A strand-borne tryptophan with several aspartates nearby marks this site on a phage ABA sandwich domain-containing protein from Burkholderiales. The binder is an antibody Fv. All structures and outcomes here come from prediction, and none has been measured.

Target sequence: MSAPTDRELLELAAKAVGIVGEYRTAHQAYGDQFVDGIDTGARFWWNPLADVGDRYRLAQTLGMNIDFADCFVWKRTPTGVIQEFWGADYAGDDDAHAIVRLAAEIGLTQ

Starting Fv: VH: QVQLVQSGAEVKKPGASVKVSCKASGYTFIYFVMHWVRQAPGQGLEWIGKIYPVFSEAHFNQKFEDRATLTVDRSTSTVYMELSSLRSEDTAVYYCAKPDLRILAYWGQGTTVTVSS VL: DIQMTQSPSSLSASVGDRVTITCRTSGNIRNYLAWYQQKPGKAPKLLIYNADTLEDAVPSRFSGSGSGTDYTLTISSLQPEDFATYYCQHYGSSRPTFGGGTKVEIK

Backbone model:
Amino acid sequence: MSAPTDRELLELAAKAVGIVGEYRTAHQAYGDQFVDGIDTGARFWWNPLADVGDRYRLAQTLGMNIDFADCFVWKRTPTGVIQEFWGADYAGDDDAHAIVRLAAEIGLTQ
Amino acid sequence: QVQLVQSGAEVKKPGASVKVSCKASGYTFIYFVMHWVRQAPGQGLEWIGKIYPVFSEAHFNQKFEDRATLTVDRSTSTVYMELSSLRSEDTAVYYCAKPDLRILAYWGQGTTVTVSS
Amino acid sequence: DIQMTQSPSSLSASVGDRVTITCRTSGNIRNYLAWYQQKPGKAPKLLIYNADTLEDAVPSRFSGSGSGTDYTLTISSLQPEDFATYYCQHYGSSRPTFGGGTKVEIK
């Protein structure tokens, strides 16, 4: 696919872990820590690009190997193939981009 | 039996563009970053950039950022490197390389690009 | 970007000699370092990765050592097929860089 948007990444990452919900954009009228994400019915929308808890659970559920010193993530598929991403290749939080992109790749190839 | 097979030699005039292909086989193409490295005559190796084939996301050495383009054709497991506004100092052998857990273990045979008037 | 300084730039040696090549880095790369051999007209060939681990089918006369910012490739007893150019390369970050190379020539 073409270079994905944050929405596309979140939808694919949600698919990888079986999370169900619609993508929603944040509203400035609320004033709190309200970010875009997958509306699962929870108080805050699911967004592992923004929320460390969502991110940790995503990585744990998918069994990712994480080198936090280098922001490098990888996983071996059941067929033995290595999938890998460098967080430093992306702007923003290096952990977030590496973890979410690996999850999105898994969701895309399911 | 990873194989990276590159397109043939190119001769170009200054100001032109060149597009080099790298066809991959023996592994799951979309899972691995493809790197591009060049080597001018009698010189060392210089990293140009890389592309994540799954998302068509390319990243470049700042030196090449405004002249280089990386694209993929997933149906043929092929990466393309295009360098525009060629100069004589772009004369080099261009290599594609595939990592194995971040280590560049597999290299294409190289493509000679000659830029001359 | 991490700078790689490789020395010497060239050396002359005889078959059977012990050869040592050094690579210094501008920042700590935590042993994420590879050594390559390149013969004229050929692509680089991986010899050593993670500073000290031999790639499959690489002769045991090749060895790597070092840590932090200082790394060494050693050929314990130079053979005729070892006359080539050698490069270090780091992968301690998402943007790899290469050393300037060391040309090993027959004396």

Antibody positions are labelled HC (heavy chain) or LC (light chain) and numbered sequentially along each chain; unlabelled residues belong to the target. Each mutant is built on and compared with the reference, the best design so far.

## Mutant 1

Combining HC I30W, HC R102E and LC S94G ranks far worse than the starting design. No reliable complex emerges, so the new contacts are unknown. HC Arg102, in CDR-H3, had formed salt bridges with Asp67 and Asp70, and LC Ser94 a hydrogen bond with Asp89. Glutamate would plausibly be repelled here, though no mutation is isolated.

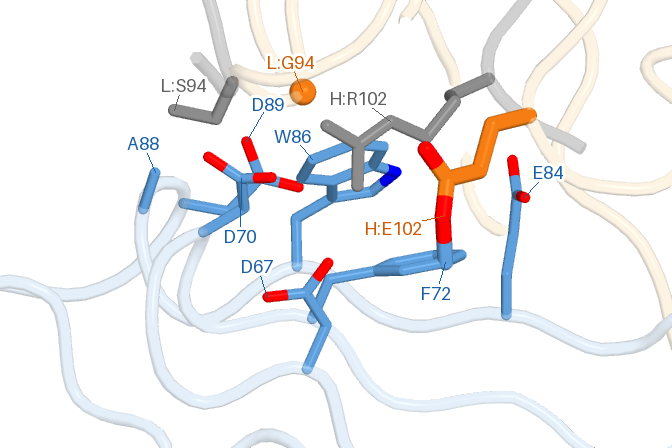
HC R102E and LC S94G near Asp67, Asp70, Trp86 and Asp89, with old side chains gray, new ones orange and target residues blue. These views use one predicted model apiece and draw its polar contacts as dashes; the text counts only contacts that most of the models share.

## Mutant 2

HC Y52R with LC G92L is predicted to diminish binding. In CDR-H2, HC Tyr52 hydrogen-bonds to Asp89 and the Trp86 backbone. Arginine exchanges these for a Glu105 salt bridge and a bond to the Glu84 backbone, while HC Phe55 loses Phe85 and Arg101. LC Leu92 only grazes the target, so the CDR-H2 rearrangement is the likelier cause.

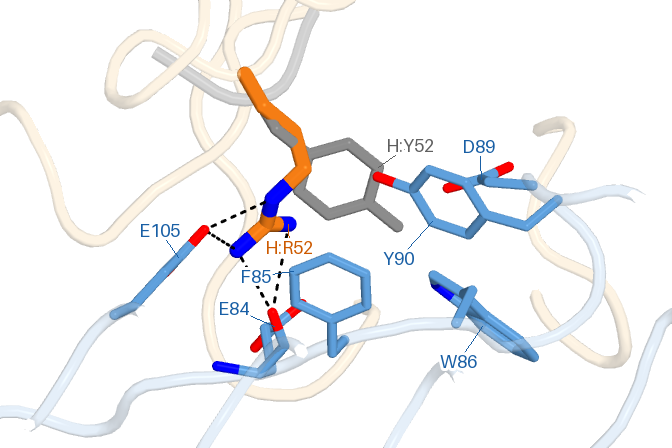
HC Y52R with Glu84, Phe85, Trp86, Asp89 and Glu105.

## Mutant 3

HC F55T scores far below the reference. This CDR-H2 phenylalanine nestles among Met1, Pro4, Phe85, Arg101, Ala104 and Glu105, with a backbone hydrogen bond to Ala3. Threonine retains only Pro4 and appears too small to span the pocket.

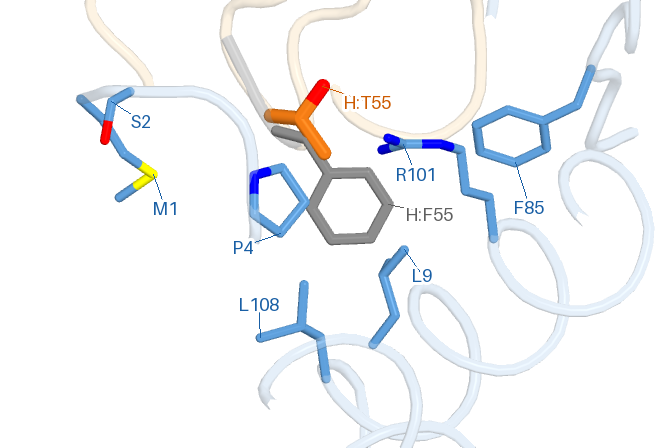
HC F55T with Met1, Pro4, Phe85 and Arg101.

## Mutant 4

LC R30S plus LC S93N ranks level with the reference, which is kept. Serine gives up the CDR-L1 salt bridge to Asp70, and LC position 93 brushes Trp86 either way. The bridge seems dispensable, perhaps because HC Arg102 also pairs with Asp70.

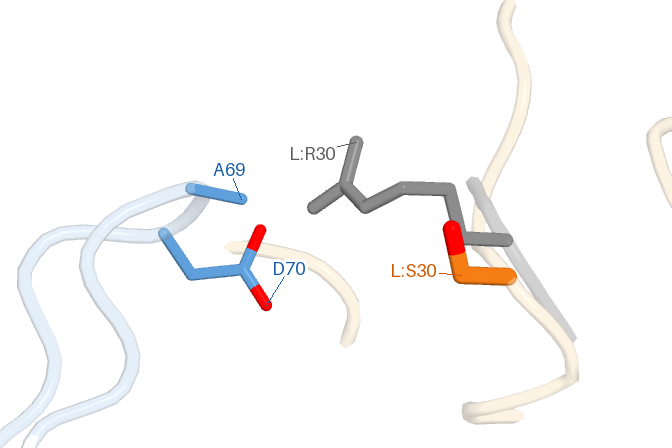
LC R30S beside Ala69 and Asp70.

## Mutant 5

HC P99S is predicted to stabilize the complex. Proline, in CDR-H3, scarcely reaches Glu84 and cannot donate a hydrogen bond. Serine makes one to that residue, which apparently outweighs the lost contacts of HC Glu57 with Pro4 and HC His59 with Tyr90. This mutant becomes the reference.

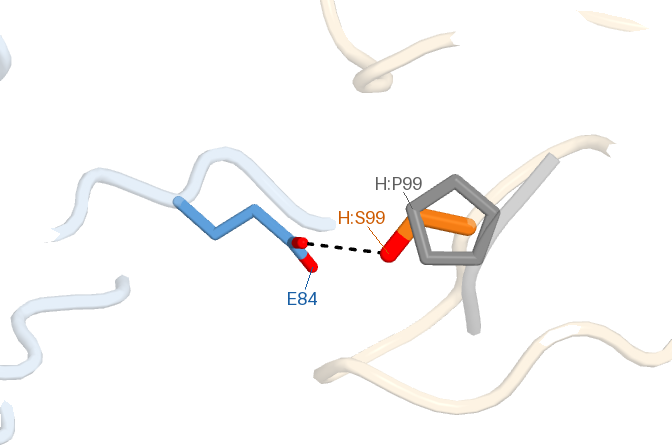
HC P99S beside Glu84.

## Mutant 6

HC F55N is predicted to destabilize the complex severely. One hydrogen bond to Glu105 replaces all the phenylalanine's contacts, and HC Val54 loses its backbone bond to Met1. A small amide seems a poor substitute for a broad nonpolar ring.

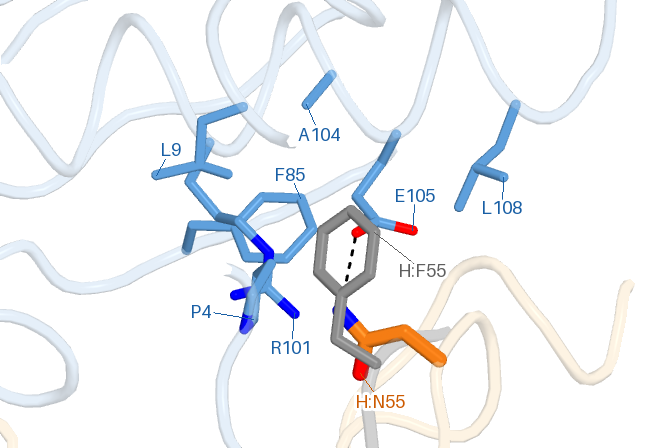
HC F55N with Pro4, Phe85, Arg101 and Glu105.

## Mutant 7

With HC F55A, the design ranks much worse. Alanine only skims Met1, Arg101 and Glu105, and a new contact between HC Val54 and Leu108 does not compensate. Being nonpolar is evidently not enough without bulk.

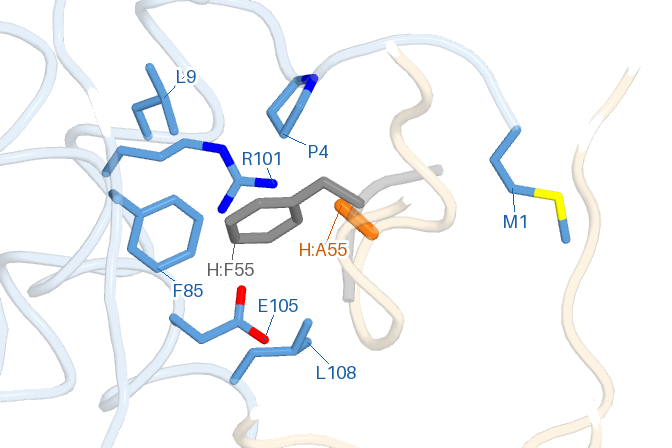
HC F55A with Met1, Phe85, Arg101, Glu105 and Leu108.

## Mutant 8

Together, HC I30V, HC V54I and HC L101M score far below the reference. HC position 30 remains marginal. HC Ile54 reaches Leu108 but lacks the backbone bond to Met1, and HC Met101 keeps Trp74 and Ile82 but leaves Phe72. These modest shifts do not clearly explain so large a drop.

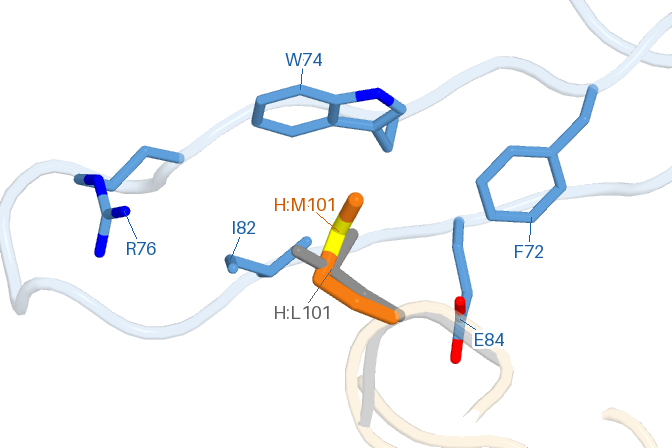
HC L101M with Phe72, Trp74, Ile82 and Glu84.

## Mutant 9

HC K50N is predicted to diminish binding sharply. The CDR-H2 lysine's salt bridge with Asp89 becomes a neutral hydrogen bond, with no other contact changing. This suggests that Asp89 needs a positive partner here.

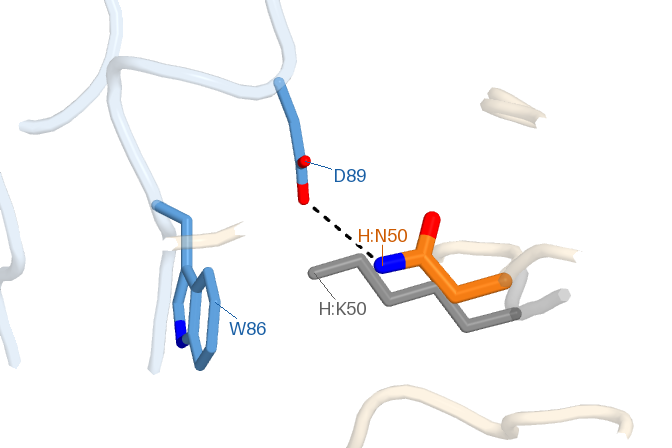
HC K50N with Trp86 and Asp89.

## Mutant 10

Pairing HC F55Y with LC S94I ranks far worse. Tyrosine keeps most pocket contacts and bonds to the Arg101 and Glu105 backbone, but loses Ala104 and the Ala3 bond. Isoleucine trades the serine's Trp86 contact and Asp89 hydrogen bond for packing against Ala88 and Asp89. Either the added hydroxyl or the removed one could be responsible.

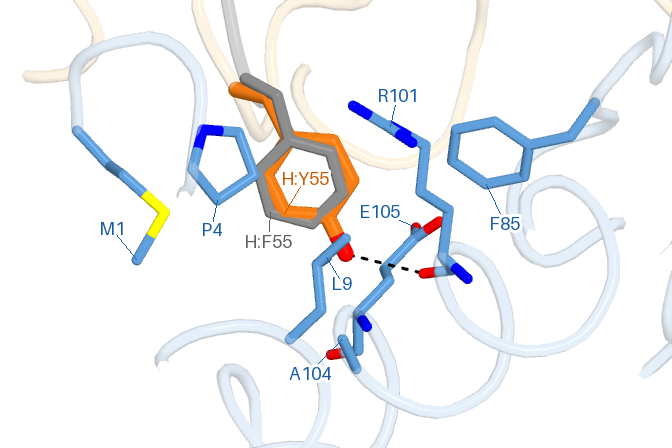
HC F55Y with Pro4, Phe85, Arg101, Ala104 and Glu105.

## Mutant 11

HC R102S scores below the reference. Arginine pairs with Asp67 and Asp70 while lying against Phe72 and Trp86, whereas serine offers only a hydrogen bond to Trp86. LC Arg30 picks up Asp67, but apparently cannot replace a long cation that serves both acids and rings.

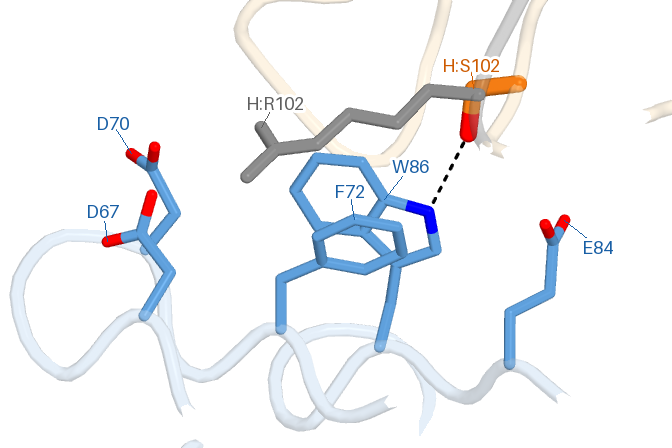
HC R102S with Asp67, Asp70, Phe72 and Trp86.

## Mutant 12

The combination of HC Y31D, HC D100M and LC R30F is predicted to destabilize the complex. In CDR-H1, HC Tyr31 covers Val81, Gln83, Glu105 and Thr109. Aspartate keeps the first two and bonds to Gln83, but brings negative charge close to Glu105. HC Met100 settles against Ile82, and LC Phe30 loses the Asp70 bridge. Since mutant 4 tolerates that loss, repulsion is a plausible cause.

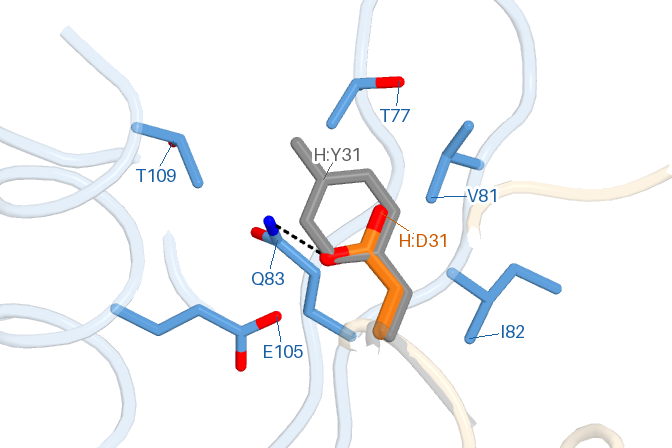
HC Y31D with Val81, Gln83, Glu105 and Thr109.

## Mutant 13

HC V54F, HC F55K and LC S93K together rank far worse. The prediction settles on no dependable arrangement. Removing the HC Phe55 ring could suffice, given the earlier single mutants, although the other mutations may contribute.

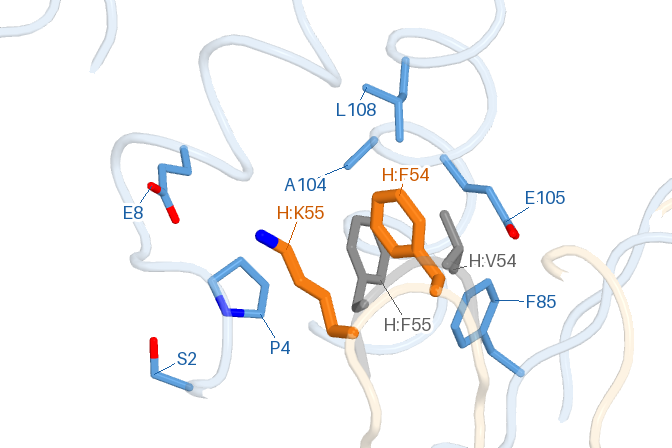
HC F55K and HC V54F with Pro4, Phe85, Glu105 and Leu108.

## Mutant 14

A mutant carrying HC Y31D, HC Y52R and LC S94T scores far below the reference. HC Asp31 again sits near Glu105. HC Arg52 and LC Thr94 both lack their predecessors' hydrogen bonds to Asp89, and HC Phe55 loses Ala3 and Phe85. Several losses probably add up, despite a salt bridge from HC Arg52 to Glu105.

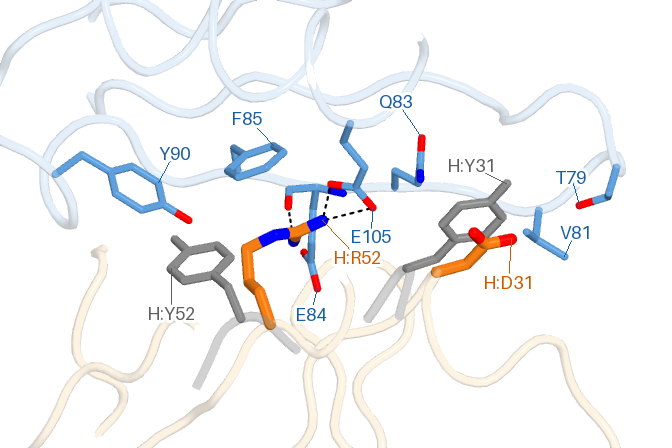
HC Y31D and HC Y52R with Val81, Glu84, Phe85 and Glu105.

## Mutant 15

Introducing HC Y31H, HC H59R and LC Y32K is predicted to boost binding. HC His31 preserves the tyrosine's packing and adds hydrogen bonds to Gln83 and Glu105. HC Arg59 holds Asp89 as the histidine did, while LC Lys32 gives up a hydrogen bond to Asp67 and lies loosely by Asp67 and Asp70. The new bonds or extra positive charge near these acids may help, but the credit cannot be divided. All three mutations are carried forward.

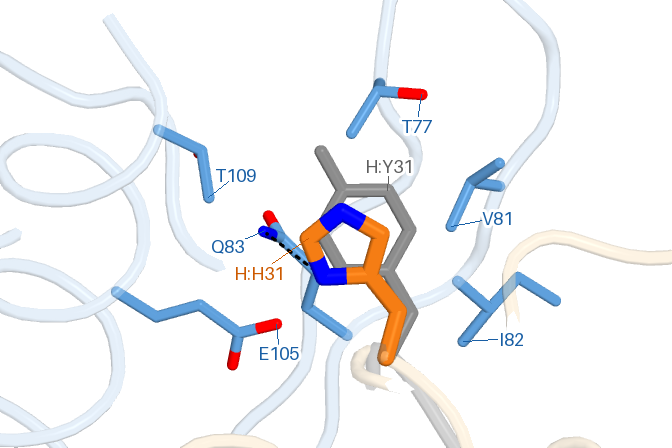
HC Y31H with Val81, Gln83, Glu105 and Thr109.

## Mutant 16

HC F32P with HC V33I ranks better. In CDR-H1, proline keeps Val81 but releases Ile82, and isoleucine rests against Glu84 as valine did. HC His31 shifts from Thr109 to Thr77, HC Arg102 adds packing against Asp70, and HC Leu101 loses a backbone bond to Glu84. The contacts offer no clear explanation, though proline may stiffen the loop. Both mutations enter the reference.

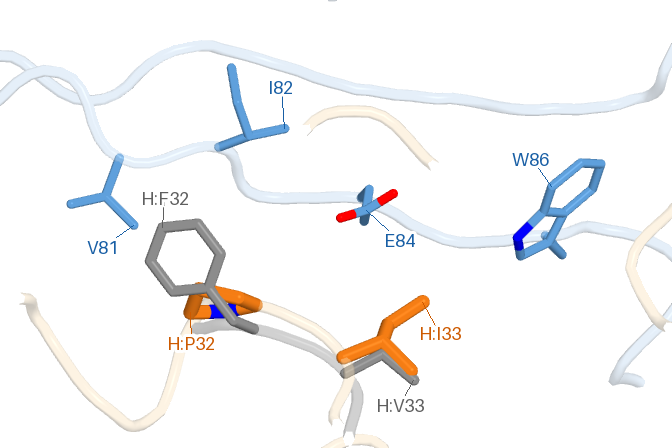
HC F32P and HC V33I with Val81, Ile82 and Glu84.

## Mutant 17

HC F55Q plus HC L101N is predicted to diminish binding. Glutamine retains only Pro4 in the pocket, and HC Val54 and HC Arg74 lose their bonds to Met1. HC Asn101 leaves Phe72 but keeps Trp74 and Ile82 and gains a backbone bond to Glu84. The missing ring is again the likely cause.

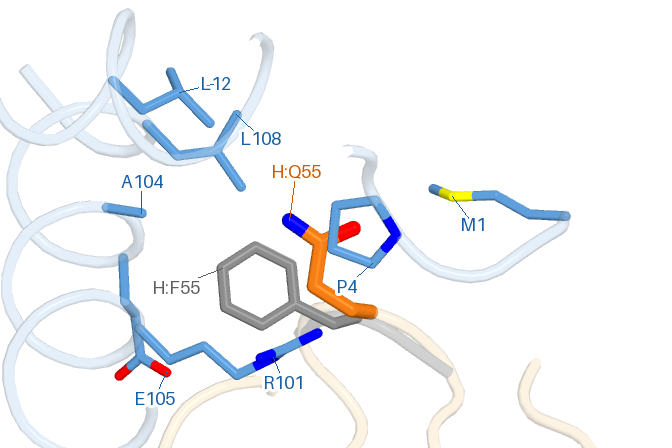
HC F55Q with Met1, Pro4, Arg101 and Glu105.

## Mutant 18

On its own, HC L101N scores about the same as the reference and is not adopted. Phe72 is lost again, perhaps offset by backbone bonds from HC Asn101 and HC Ile33 to Glu84. This points to HC F55Q as the liability in mutant 17.

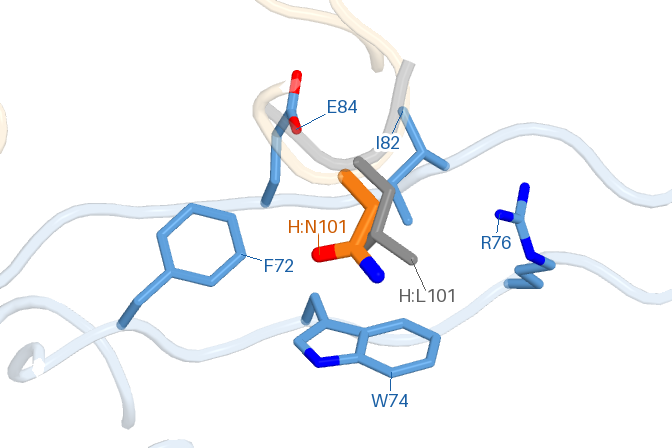
HC L101N with Phe72, Trp74, Ile82 and Glu84.

## The resulting design

Mutant 16 is the best overall and ranks far better than the start, with a confidently predicted interface. It carries HC Y31H, HC F32P, HC V33I, HC H59R, HC P99S and LC Y32K.

Final Fv: VH: QVQLVQSGAEVKKPGASVKVSCKASGYTFIHPIMHWVRQAPGQGLEWIGKIYPVFSEARFNQKFEDRATLTVDRSTSTVYMELSSLRSEDTAVYYCAKSDLRILAYWGQGTTVTVSS VL: DIQMTQSPSSLSASVGDRVTITCRTSGNIRNKLAWYQQKPGKAPKLLIYNADTLEDAVPSRFSGSGSGTDYTLTISSLQPEDFATYYCQHYGSSRPTFGGGTKVEIK

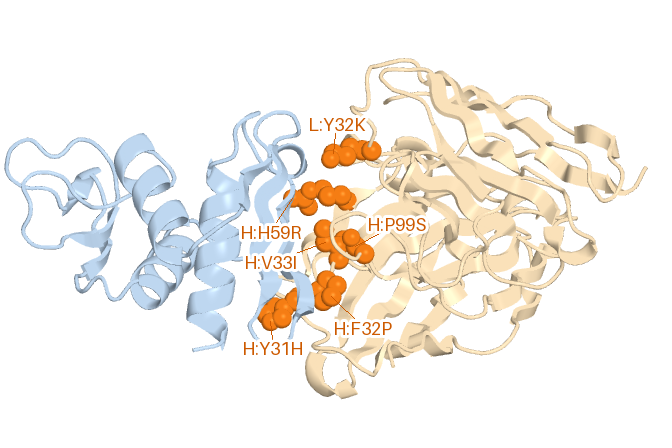
The final complex, with the target pale blue, the binder pale orange and side chains that differ from the start as orange spheres.

The predictions favor phenylalanine at HC 55, filling the pocket between the target's N-terminus, Phe85 and the helix bearing Arg101 and Glu105. They favor long cations at HC 50, facing Asp89, and HC 102, facing Asp67, Asp70 and the neighboring aromatic rings. A small hydrogen-bond donor suits HC 99, opposite Glu84. On evidence from combined mutations only, they also prefer HC His31 near Glu105, and HC Tyr52 and LC Ser94 as donors to Asp89. LC 30 and HC 101 tolerate some change.

The predictions argue against smaller or polar replacements for HC Phe55, against removing the charge of HC Lys50 or HC Arg102 and, less certainly, against placing acidic side chains beside the target's carboxylates.